Student: The target is a bacterial 2-amino-thiazoline-4-carboxylic acid hydrolase, with this sequence: MAFDPSQMDVLDRRKVEAMILGPMLRAFQKEIGAEKTNEIARNVITDLAREQGSQFASGIGSNGLEDYASNKDAWRRHGALEVEIIESNDSKYSFDVIRCKYAEMYNELGFGDLGGIFSCTRDFEFATGFNSKVKLERTQTIMQGASHCDFRYMLEKPSS

The starting minibinder has 79 residues: QKIEKIAKEFMKYYKKFMKIFQELQEQAESEESDRESDRESDKDKSKRKKRRQSQAQKQLQEIREWTFAILLRFVKKVQ

Computed backbone of the complex, before any changes:
Amino acid sequence: MAFDPSQMDVLDRRKVEAMILGPMLRAFQKEIGAEKTNEIARNVITDLAREQGSQFASGIGSNGLEDYASNKDAWRRHGALEVEIIESNDSKYSFDVIRCKYAEMYNELGFGDLGGIFSCTRDFEFATGFNSKVKLERTQTIMQGASHCDFRYMLEKPSS
Amino acid sequence: QKIEKIAKEFMKYYKKFMKIFQELQEQAESEESDRESDRESDKDKSKRKKRRQSQAQKQLQEIREWTFAILLRFVKKVQ
């Protein structure tokens, strides 16, 4: 699978972002400590991820869960995520990630401890930005050392 | 003071990285265009090359915007 700068997949883009942001965070970790650095970085990245979720909804012209699921292929392109689908309909979208090349890539770059901040933490606020009635539950990630990531998206029913 | 110095030194690194990355991207696009079939007209080759360059510049600009937005917000919250 060849890297082509004019045709970057999401995995390629995350790698370039990490090569830029990783050294920045390492410099701050040295000066103000890893815990403070990582918390601030997480907050900044999650704030921006909500806006990206809203842009995703606008870009596909829908905030429906089935359209969300069918338009997330870019993140999985070239096997970047290997998933096992459990359920996918208009109110639930459940799958396990059993291999995550993002985690492998961050480890190869020496930023494995930052991968959760660069990628995984985006998922909750991205879902909220896409549709405030879509809730994500996820209790573990491969990035954290688990065997799989347990994604459970649910569309909240309207109150009556 | 130390936070400002770190941010300034990082901006130097960032500018060098983005310049080198852009040069590599432009070189890859030129080499791919040169390998295209002789069956394709010179006008069609030039048109495809311009489209690839435009897409590459768009992706590079999006990376710049994302990483710069993070840097600015991060530095603001540290201070």
């Amino acid at each position: 699978m060849a890297f082509d700068p004019s045709q970057m997949d999401v995995l390629d883009r995350r790698k370039v972002e990490a090569m830029i942001l990783g050294p920045m965070l390492r410099a701050f970790q040295k000066e103000i400590g890893a815990e403070k650095t990582n918390e601030i970085a997480r907050n900044v990245i999650t704030d921006l991820a909500r806006e990206q979720g809203s842009q995703f909804a606008s870009g596909i012209g829908s905030n429906g869960l089935e359209d969300y699921a069918s338009n997330k292929d870019a993140w999985r392109r070239h096997g970047a995520l290997e998933v096992e689908i459990i359920e996918s309909n208009d109110s639930k979208y459940s799958f396990d990630v059993i291999r995550c090349k993002y985690a492998e890539m961050y480890n190869e770059l020496g930023f494995g401890d930052l991968g959760g901040i660069f990628s995984c933490t985006r998922d909750f606020e991205f879902a909220t930005g896409f549709n405030s009635k879509v809730k994500l539950e996820r209790t573990q990630t491969i990035m954290q050392g688990a065997s799989h990531c347990d994604f459970r998206y649910m569309l909240e029913k309207p109150s009556s | 003071q130390k936070i400002e110095k770190i941010a300034k030194e990082f901006m130097k690194y960032y500018k060098k990285f983005m310049k080198i990355f852009q040069e590599l991207q432009e070189q890859a696009e030129s080499e791919e265009s040169d390998r295209e079939s002789d069956r394709e007209s010179d006008k069609d080759k030039s048109k495809r090359k311009k489209r690839r360059q435009s897409q590459a510049q768009k992706q590079l600009q999006e990376i710049r915007e994302w990483t710069f937005a993070i840097l600015l917000r991060f530095v603001k919250k540290v201070q």

Where do the two meet?

Tutor: The binder lays two helices across a largely hydrophobic, helical surface that includes target Ile20, Leu21, Met24, Leu25, Phe28, Ile40 and Val44. The target's N-terminal loop and Arg13 lie to one side. All structures here are computed, and the effect of each replacement is inferred from those predictions, not measured.

Student: Taking the starting design as the baseline, what does R52K do?

Tutor: It leaves predicted binding essentially unchanged. Arg52, in the binder's second helix, only grazes target Asp4, Ser6 and Gln7, and lysine grazes the first two. Both are long and positively charged, so little is at stake. Arg52 stays.

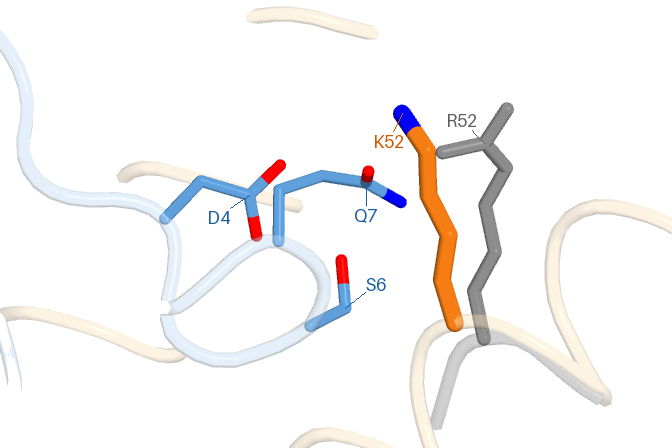
R52K is shown near target Asp4, Ser6 and Gln7, with the old side chain gray, the new one orange and target residues blue. Throughout, dashed lines are the polar contacts of just the one model drawn; only those that persist from model to model count as bonds in the text.

Student: What about Y13W+Q59L+E62D?

Tutor: That mutant is predicted to weaken binding. In the first helix, binder Trp13 keeps tyrosine's contact with target Pro23 and adds target Ile20. In the second, binder Leu59 loses glutamine's hydrogen bond to the backbone of target Met8. Binder Glu62 has a salt bridge and a backbone hydrogen bond with target Arg13, which the shorter aspartate hardly reaches. The lost polar contacts plausibly outweigh the extra packing.

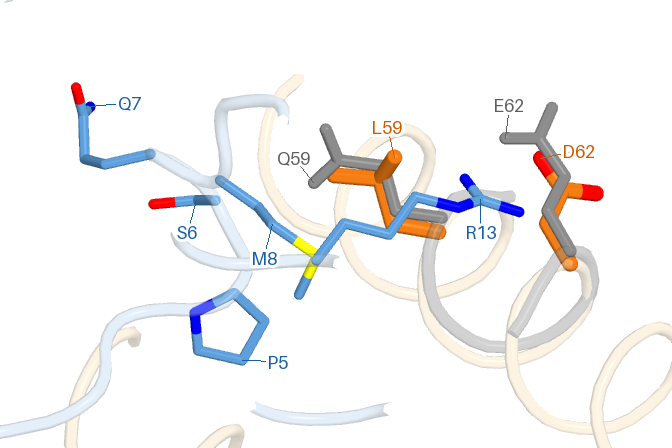
Q59L and E62D are shown with target Pro5, Met8 and Arg13.

Student: And Q59L alone?

Tutor: It also ranks lower than the baseline. Leucine touches target Pro5 and Met8, but its side chain cannot hydrogen bond. Binder Glu62 loses its backbone hydrogen bond to target Arg13 as well. This suggests that the glutamine amide helps position the binder against the loop in a way that hydrophobic contact cannot replace.

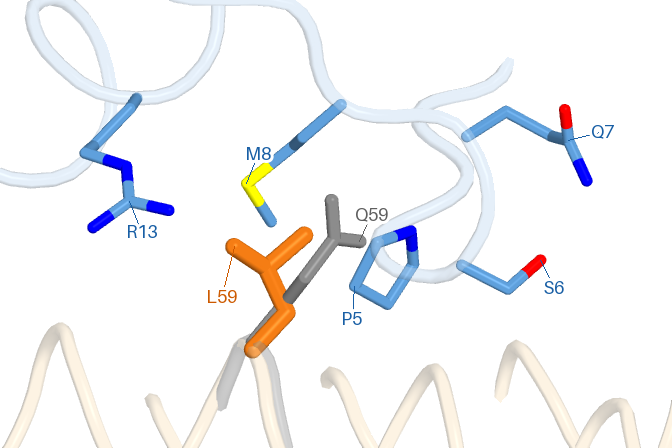
Q59L is shown beside target Pro5, Met8 and Arg13.

Student: How does Q59F+E62Y+R73Q fare?

Tutor: It is predicted to impair binding severely. No reliable bound arrangement emerges, so I can only describe what is removed: binder Gln59's hydrogen bond, Glu62's salt bridge, and Arg73's contact with target Val44 and Leu48. Two aromatic rings may fit poorly at the polar positions, but their share of the damage is unknown.

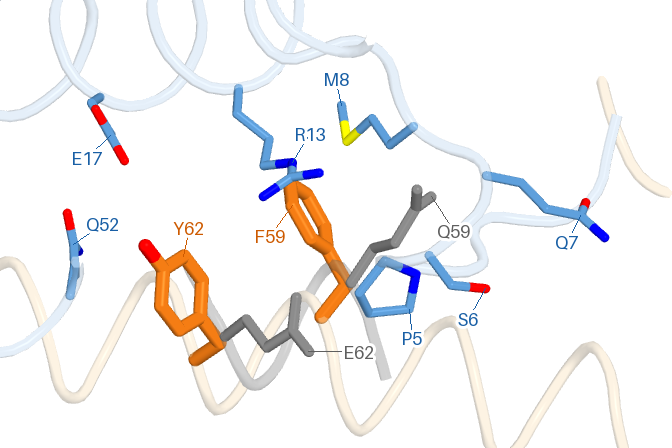
Q59F and E62Y are shown with target Met8, Arg13, Glu17 and Gln52.

Student: What happens with F74K?

Tutor: The calculation strongly disfavors it and cannot place the binder with confidence. Phe74, in the binder's second helix, nestles among target Met24, Leu25, Phe28, Thr37, Ile40 and Ala41. Lysine would put a charge into this mostly nonpolar pocket, shedding water without gaining a partner. That likely explains why one replacement does so much harm.

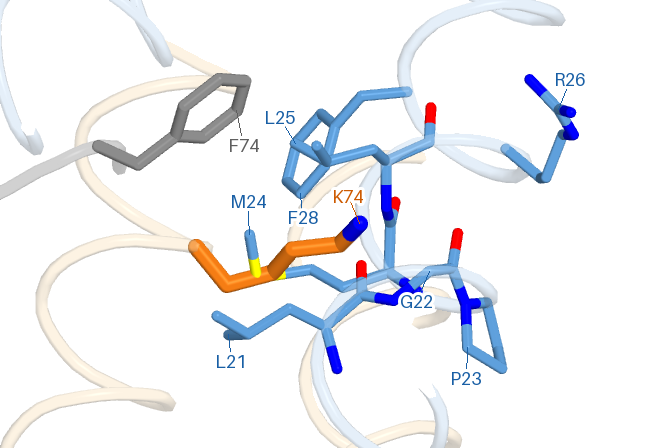
F74K, laid onto the earlier design's pose, is shown near target Met24, Leu25 and Phe28.

Student: And L71F?

Tutor: This one is predicted to strengthen binding greatly, and it becomes the baseline. Either side chain at binder position 71, in the second helix, rests against target Met24. Contacts appear elsewhere too: binder Tyr13 with target Ile20, binder Phe21 with target Pro5, and binder Trp66 with target Ile45. Aromatic rings pair well with methionine, and the larger side chain may seat both helices better, though that is an inference.

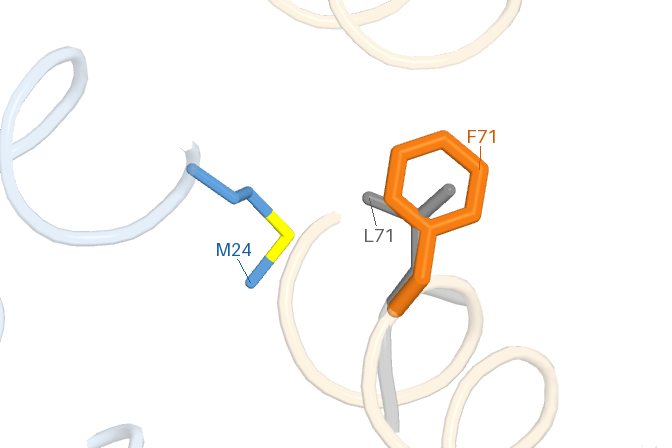
L71F is shown next to target Met24.

Student: What does F21H+A28S+F74D do to that baseline?

Tutor: It is predicted to destabilize the complex sharply, leaving the binder's position uncertain. In the baseline's first helix, Phe21 touches target Pro5, Met8 and Val16, and Ala28 touches target Pro5. Both become more polar, while aspartate brings a charge to the pocket around binder position 74. That charge is my main suspect, given the lysine result, but it is not tested alone.

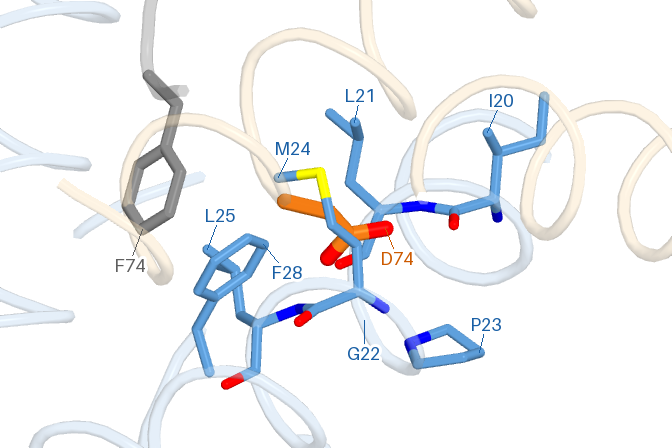
F74D, laid onto the earlier design's pose, is shown near target Met24, Leu25 and Phe28.

Student: How about F10I+Q25K+F71L?

Tutor: It ranks far lower. Binder Phe10, in the first helix, covers target Ile20 and Met24, whereas isoleucine meets target Phe28 instead. Binder Gln25 hydrogen bonds to the backbone of target Pro5 in this baseline, and lysine finds no lasting partner. Binder Leu71 still touches target Met24, but it undoes the favorable replacement. Removing both rings beside that methionine probably costs more than a new salt bridge from binder Lys5 to target Glu31 returns.

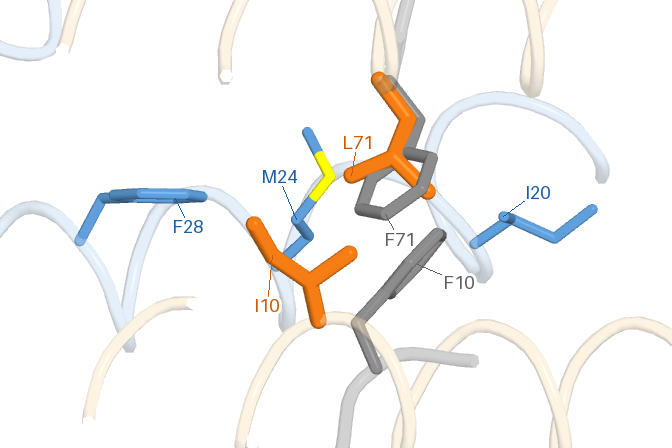
F10I and F71L are shown with target Ile20, Met24 and Phe28.

Student: What is the outcome for K2Y+F74N+K77M?

Tutor: Predicted binding weakens drastically, with no dependable model of the complex. The mutant replaces binder Lys2, which lies against target Glu31, and binder Lys77, which lies along target Ile40 and Val44. Asparagine at binder position 74 is neutral, yet small and polar, so it probably suits the pocket badly. The two lysine replacements could also contribute.

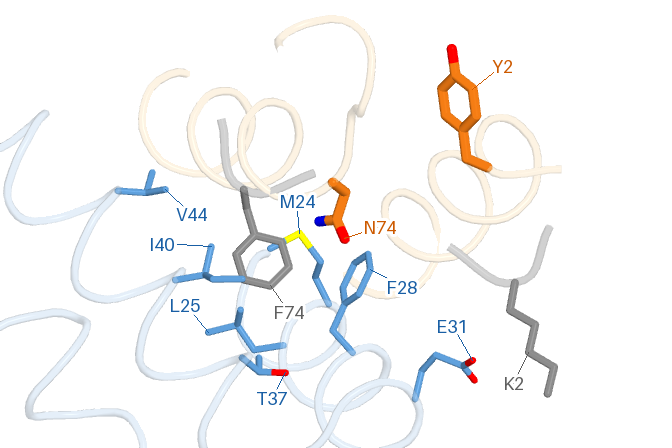
F74N and K2Y, laid onto the earlier design's pose, are shown with target Met24, Phe28, Glu31 and Ile40.

Student: And F10Y+I20V+F74M?

Tutor: The calculation favors it, and all three replacements enter the baseline. Binder Tyr10 keeps a ring against target Ile20 and Met24. In the same helix, binder Val20 touches target Met1, where isoleucine has no stable contact. Binder Met74 retains target Leu25, Phe28, Ile40 and Ala41, giving up Met24 and Thr37 but reaching Val44. The pocket appears to accept a flexible hydrophobic chain as well as a ring, although no single replacement can claim the gain.

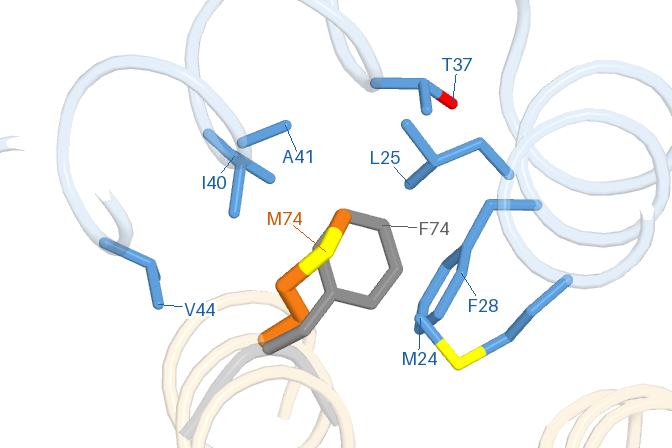
F74M is shown among target Leu25, Phe28, Ile40, Ala41 and Val44.

Student: What comes of K2N+A56E+M74D?

Tutor: It is heavily disfavored by the calculation, and the binding geometry is unresolved. Asparagine removes binder Lys2's charge beside target Glu31. Glutamate adds bulk and charge where binder Ala56, in the second helix, sits against target Pro5 and Ser6. Aspartate replaces the pocket-filling binder Met74, which fits the pattern of polar residues faring badly there, without isolating the cause.

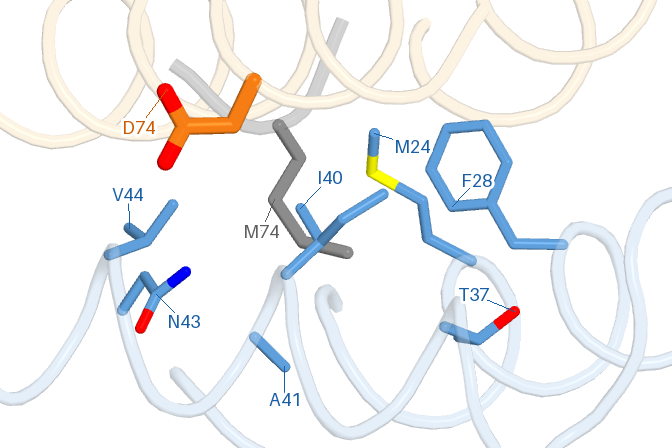
M74D is shown with target Phe28, Ile40, Ala41 and Val44.

Student: What about L24Q+R52K+R64Q?

Tutor: It ranks about level, so the baseline stands. Binder Gln24, in the first helix, keeps leucine's contacts with target Phe3 and Pro5, adds Ala2, and hydrogen bonds to the Phe3 backbone. In this baseline binder Arg52 has a salt bridge to target Asp4 and a hydrogen bond to target Ser6; lysine loses both, though it still touches the serine. Neither residue at binder position 64 engages the target consistently. Gains and losses may cancel.

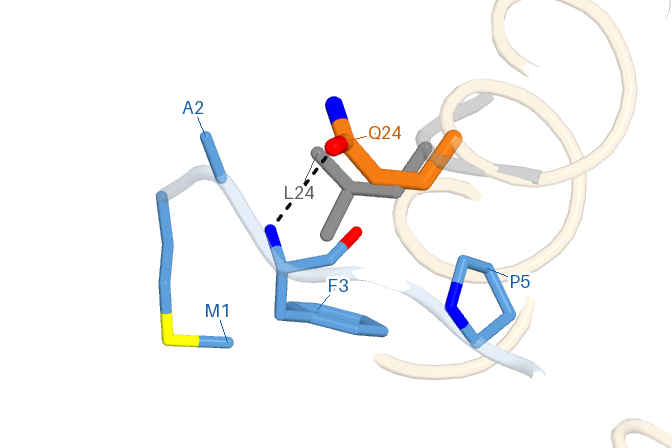
L24Q is shown with target Met1, Ala2, Phe3 and Pro5.

Student: And Q55I?

Tutor: It is predicted to impair binding. Both side chains at this position in the binder's second helix touch target Ser6, and binder Glu62 even gains some packing with target Arg13, so the contacts do not explain the drop. A branched hydrophobic residue may simply suit this polar spot less well.

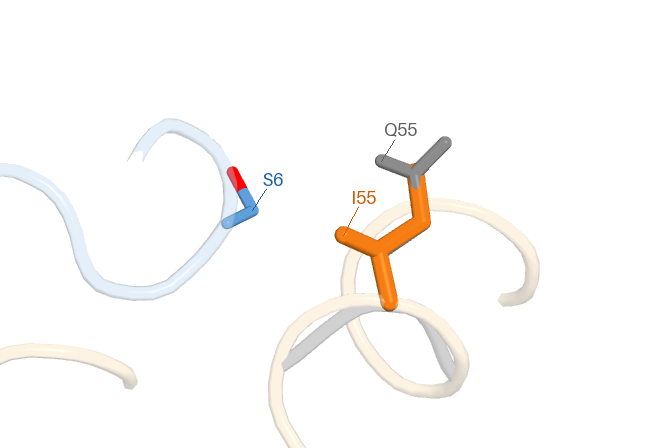
Q55I is shown beside target Ser6.

Student: How does V20I+A56L+K77R compare?

Tutor: It ranks lower. Binder Ile20 loses valine's contact with target Met1. Binder Leu56, despite its size, only brushes target Pro5 and Ser6, and binder Arg52 loses hold of that serine, so leucine may be nudging the loop away. Binder Arg77 keeps lysine's contacts with target Ile40 and Val44 and adds a salt bridge to target Asp47, yet the combination still falls short.

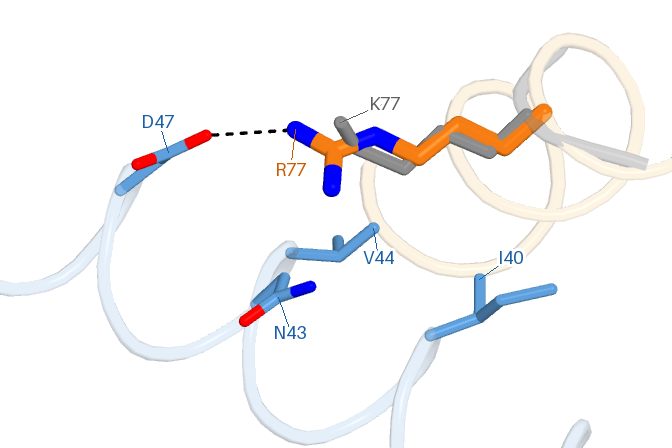
K77R is shown with target Ile40, Val44 and Asp47.

Student: What does Y10W+L24E+Q25F give?

Tutor: The calculation disfavors it. Binder Trp10 keeps tyrosine's contacts and adds a hydrogen bond to the backbone of target Ile20. Binder Phe25 settles against target Pro5, which glutamine only skims in this baseline. However, binder Glu24 loses leucine's contacts with target Phe3 and Pro5. Since glutamine preserves those, the charge is a plausible problem, though the new rings could share the blame.

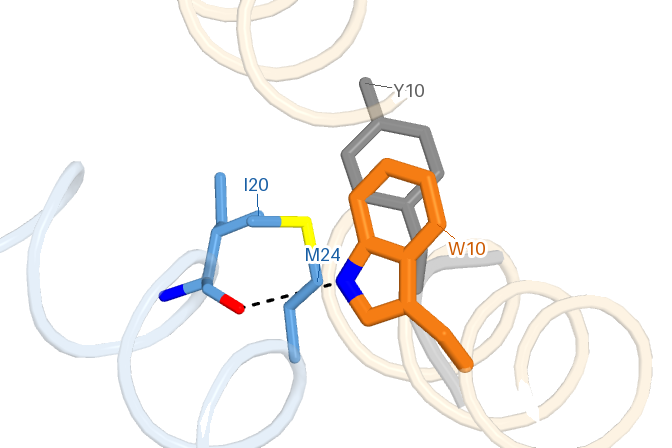
Y10W is shown with target Ile20 and Met24.

Student: And K2E+I6M+E62Q?

Tutor: This mutant is predicted to destabilize the complex substantially. Binder Glu2 replaces lysine and puts a negative charge close to target Glu31. Nearby in the first helix, binder Met6 keeps isoleucine's contacts with target Phe28 and Glu31 but loses Ala27. Binder Gln62 reduces the salt bridge with target Arg13 to a hydrogen bond. Poorer charge matching at two separate spots is a likely explanation.

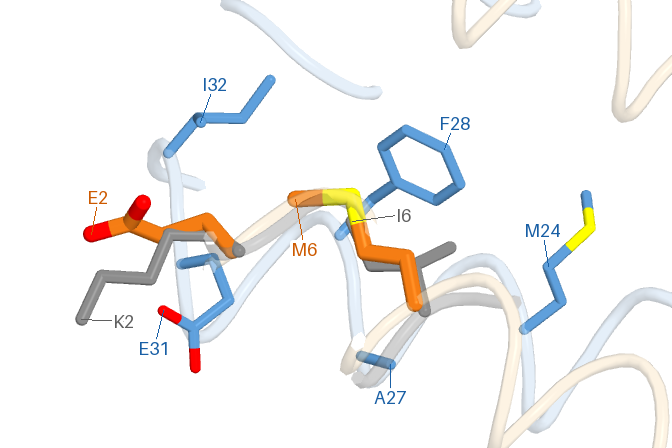
I6M and K2E are shown with target Ala27, Phe28 and Glu31.

Student: Which design comes out best overall?

Tutor: The one carrying F10Y+I20V+L71F+F74M, which ranks far higher than the start and has a confidently predicted interface: QKIEKIAKEYMKYYKKFMKVFQELQEQAESEESDRESDRESDKDKSKRKKRRQSQAQKQLQEIREWTFAIFLRMVKKVQ

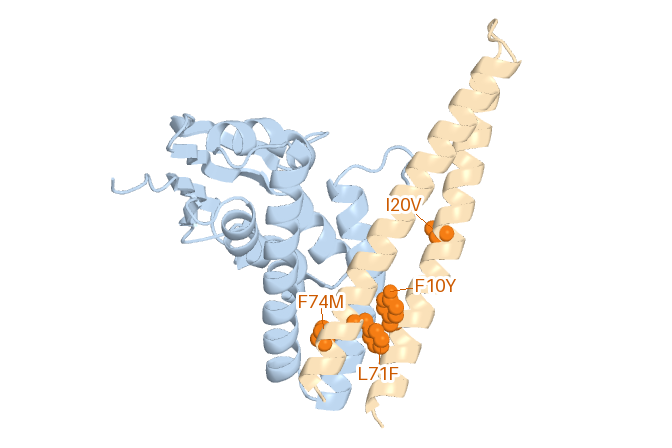
The whole final complex is shown with the target pale blue, the binder pale orange, and side chains that differ from the start as orange spheres.

Student: So what does this target want from a binder?

Tutor: The predictions favor a hydrophobic center with matched polar edges. The clearest single gain is binder Phe71 against target Met24. Binder position 74 calls for a sizeable nonpolar side chain, methionine or phenylalanine, beside target Leu25, Phe28 and Ile40; every charged or polar residue tried there comes with a steep predicted loss. The better designs also keep phenylalanine or tyrosine at binder position 10, over target Ile20 and Met24. Binder Trp66, Thr67 and Ile70 extend the modelled interface, but are never varied.

Along the target's N-terminal loop, the calculation prefers glutamine at binder positions 55 and 59 to the hydrophobic residues tried. Less certainly, because the evidence comes from combined replacements, it favors binder Glu62 opposite target Arg13, a small residue at binder position 56, an uncharged one at 24, and no acid at 2 beside target Glu31. An added hydrogen bond or salt bridge does not guarantee a predicted gain when contacts elsewhere are lost.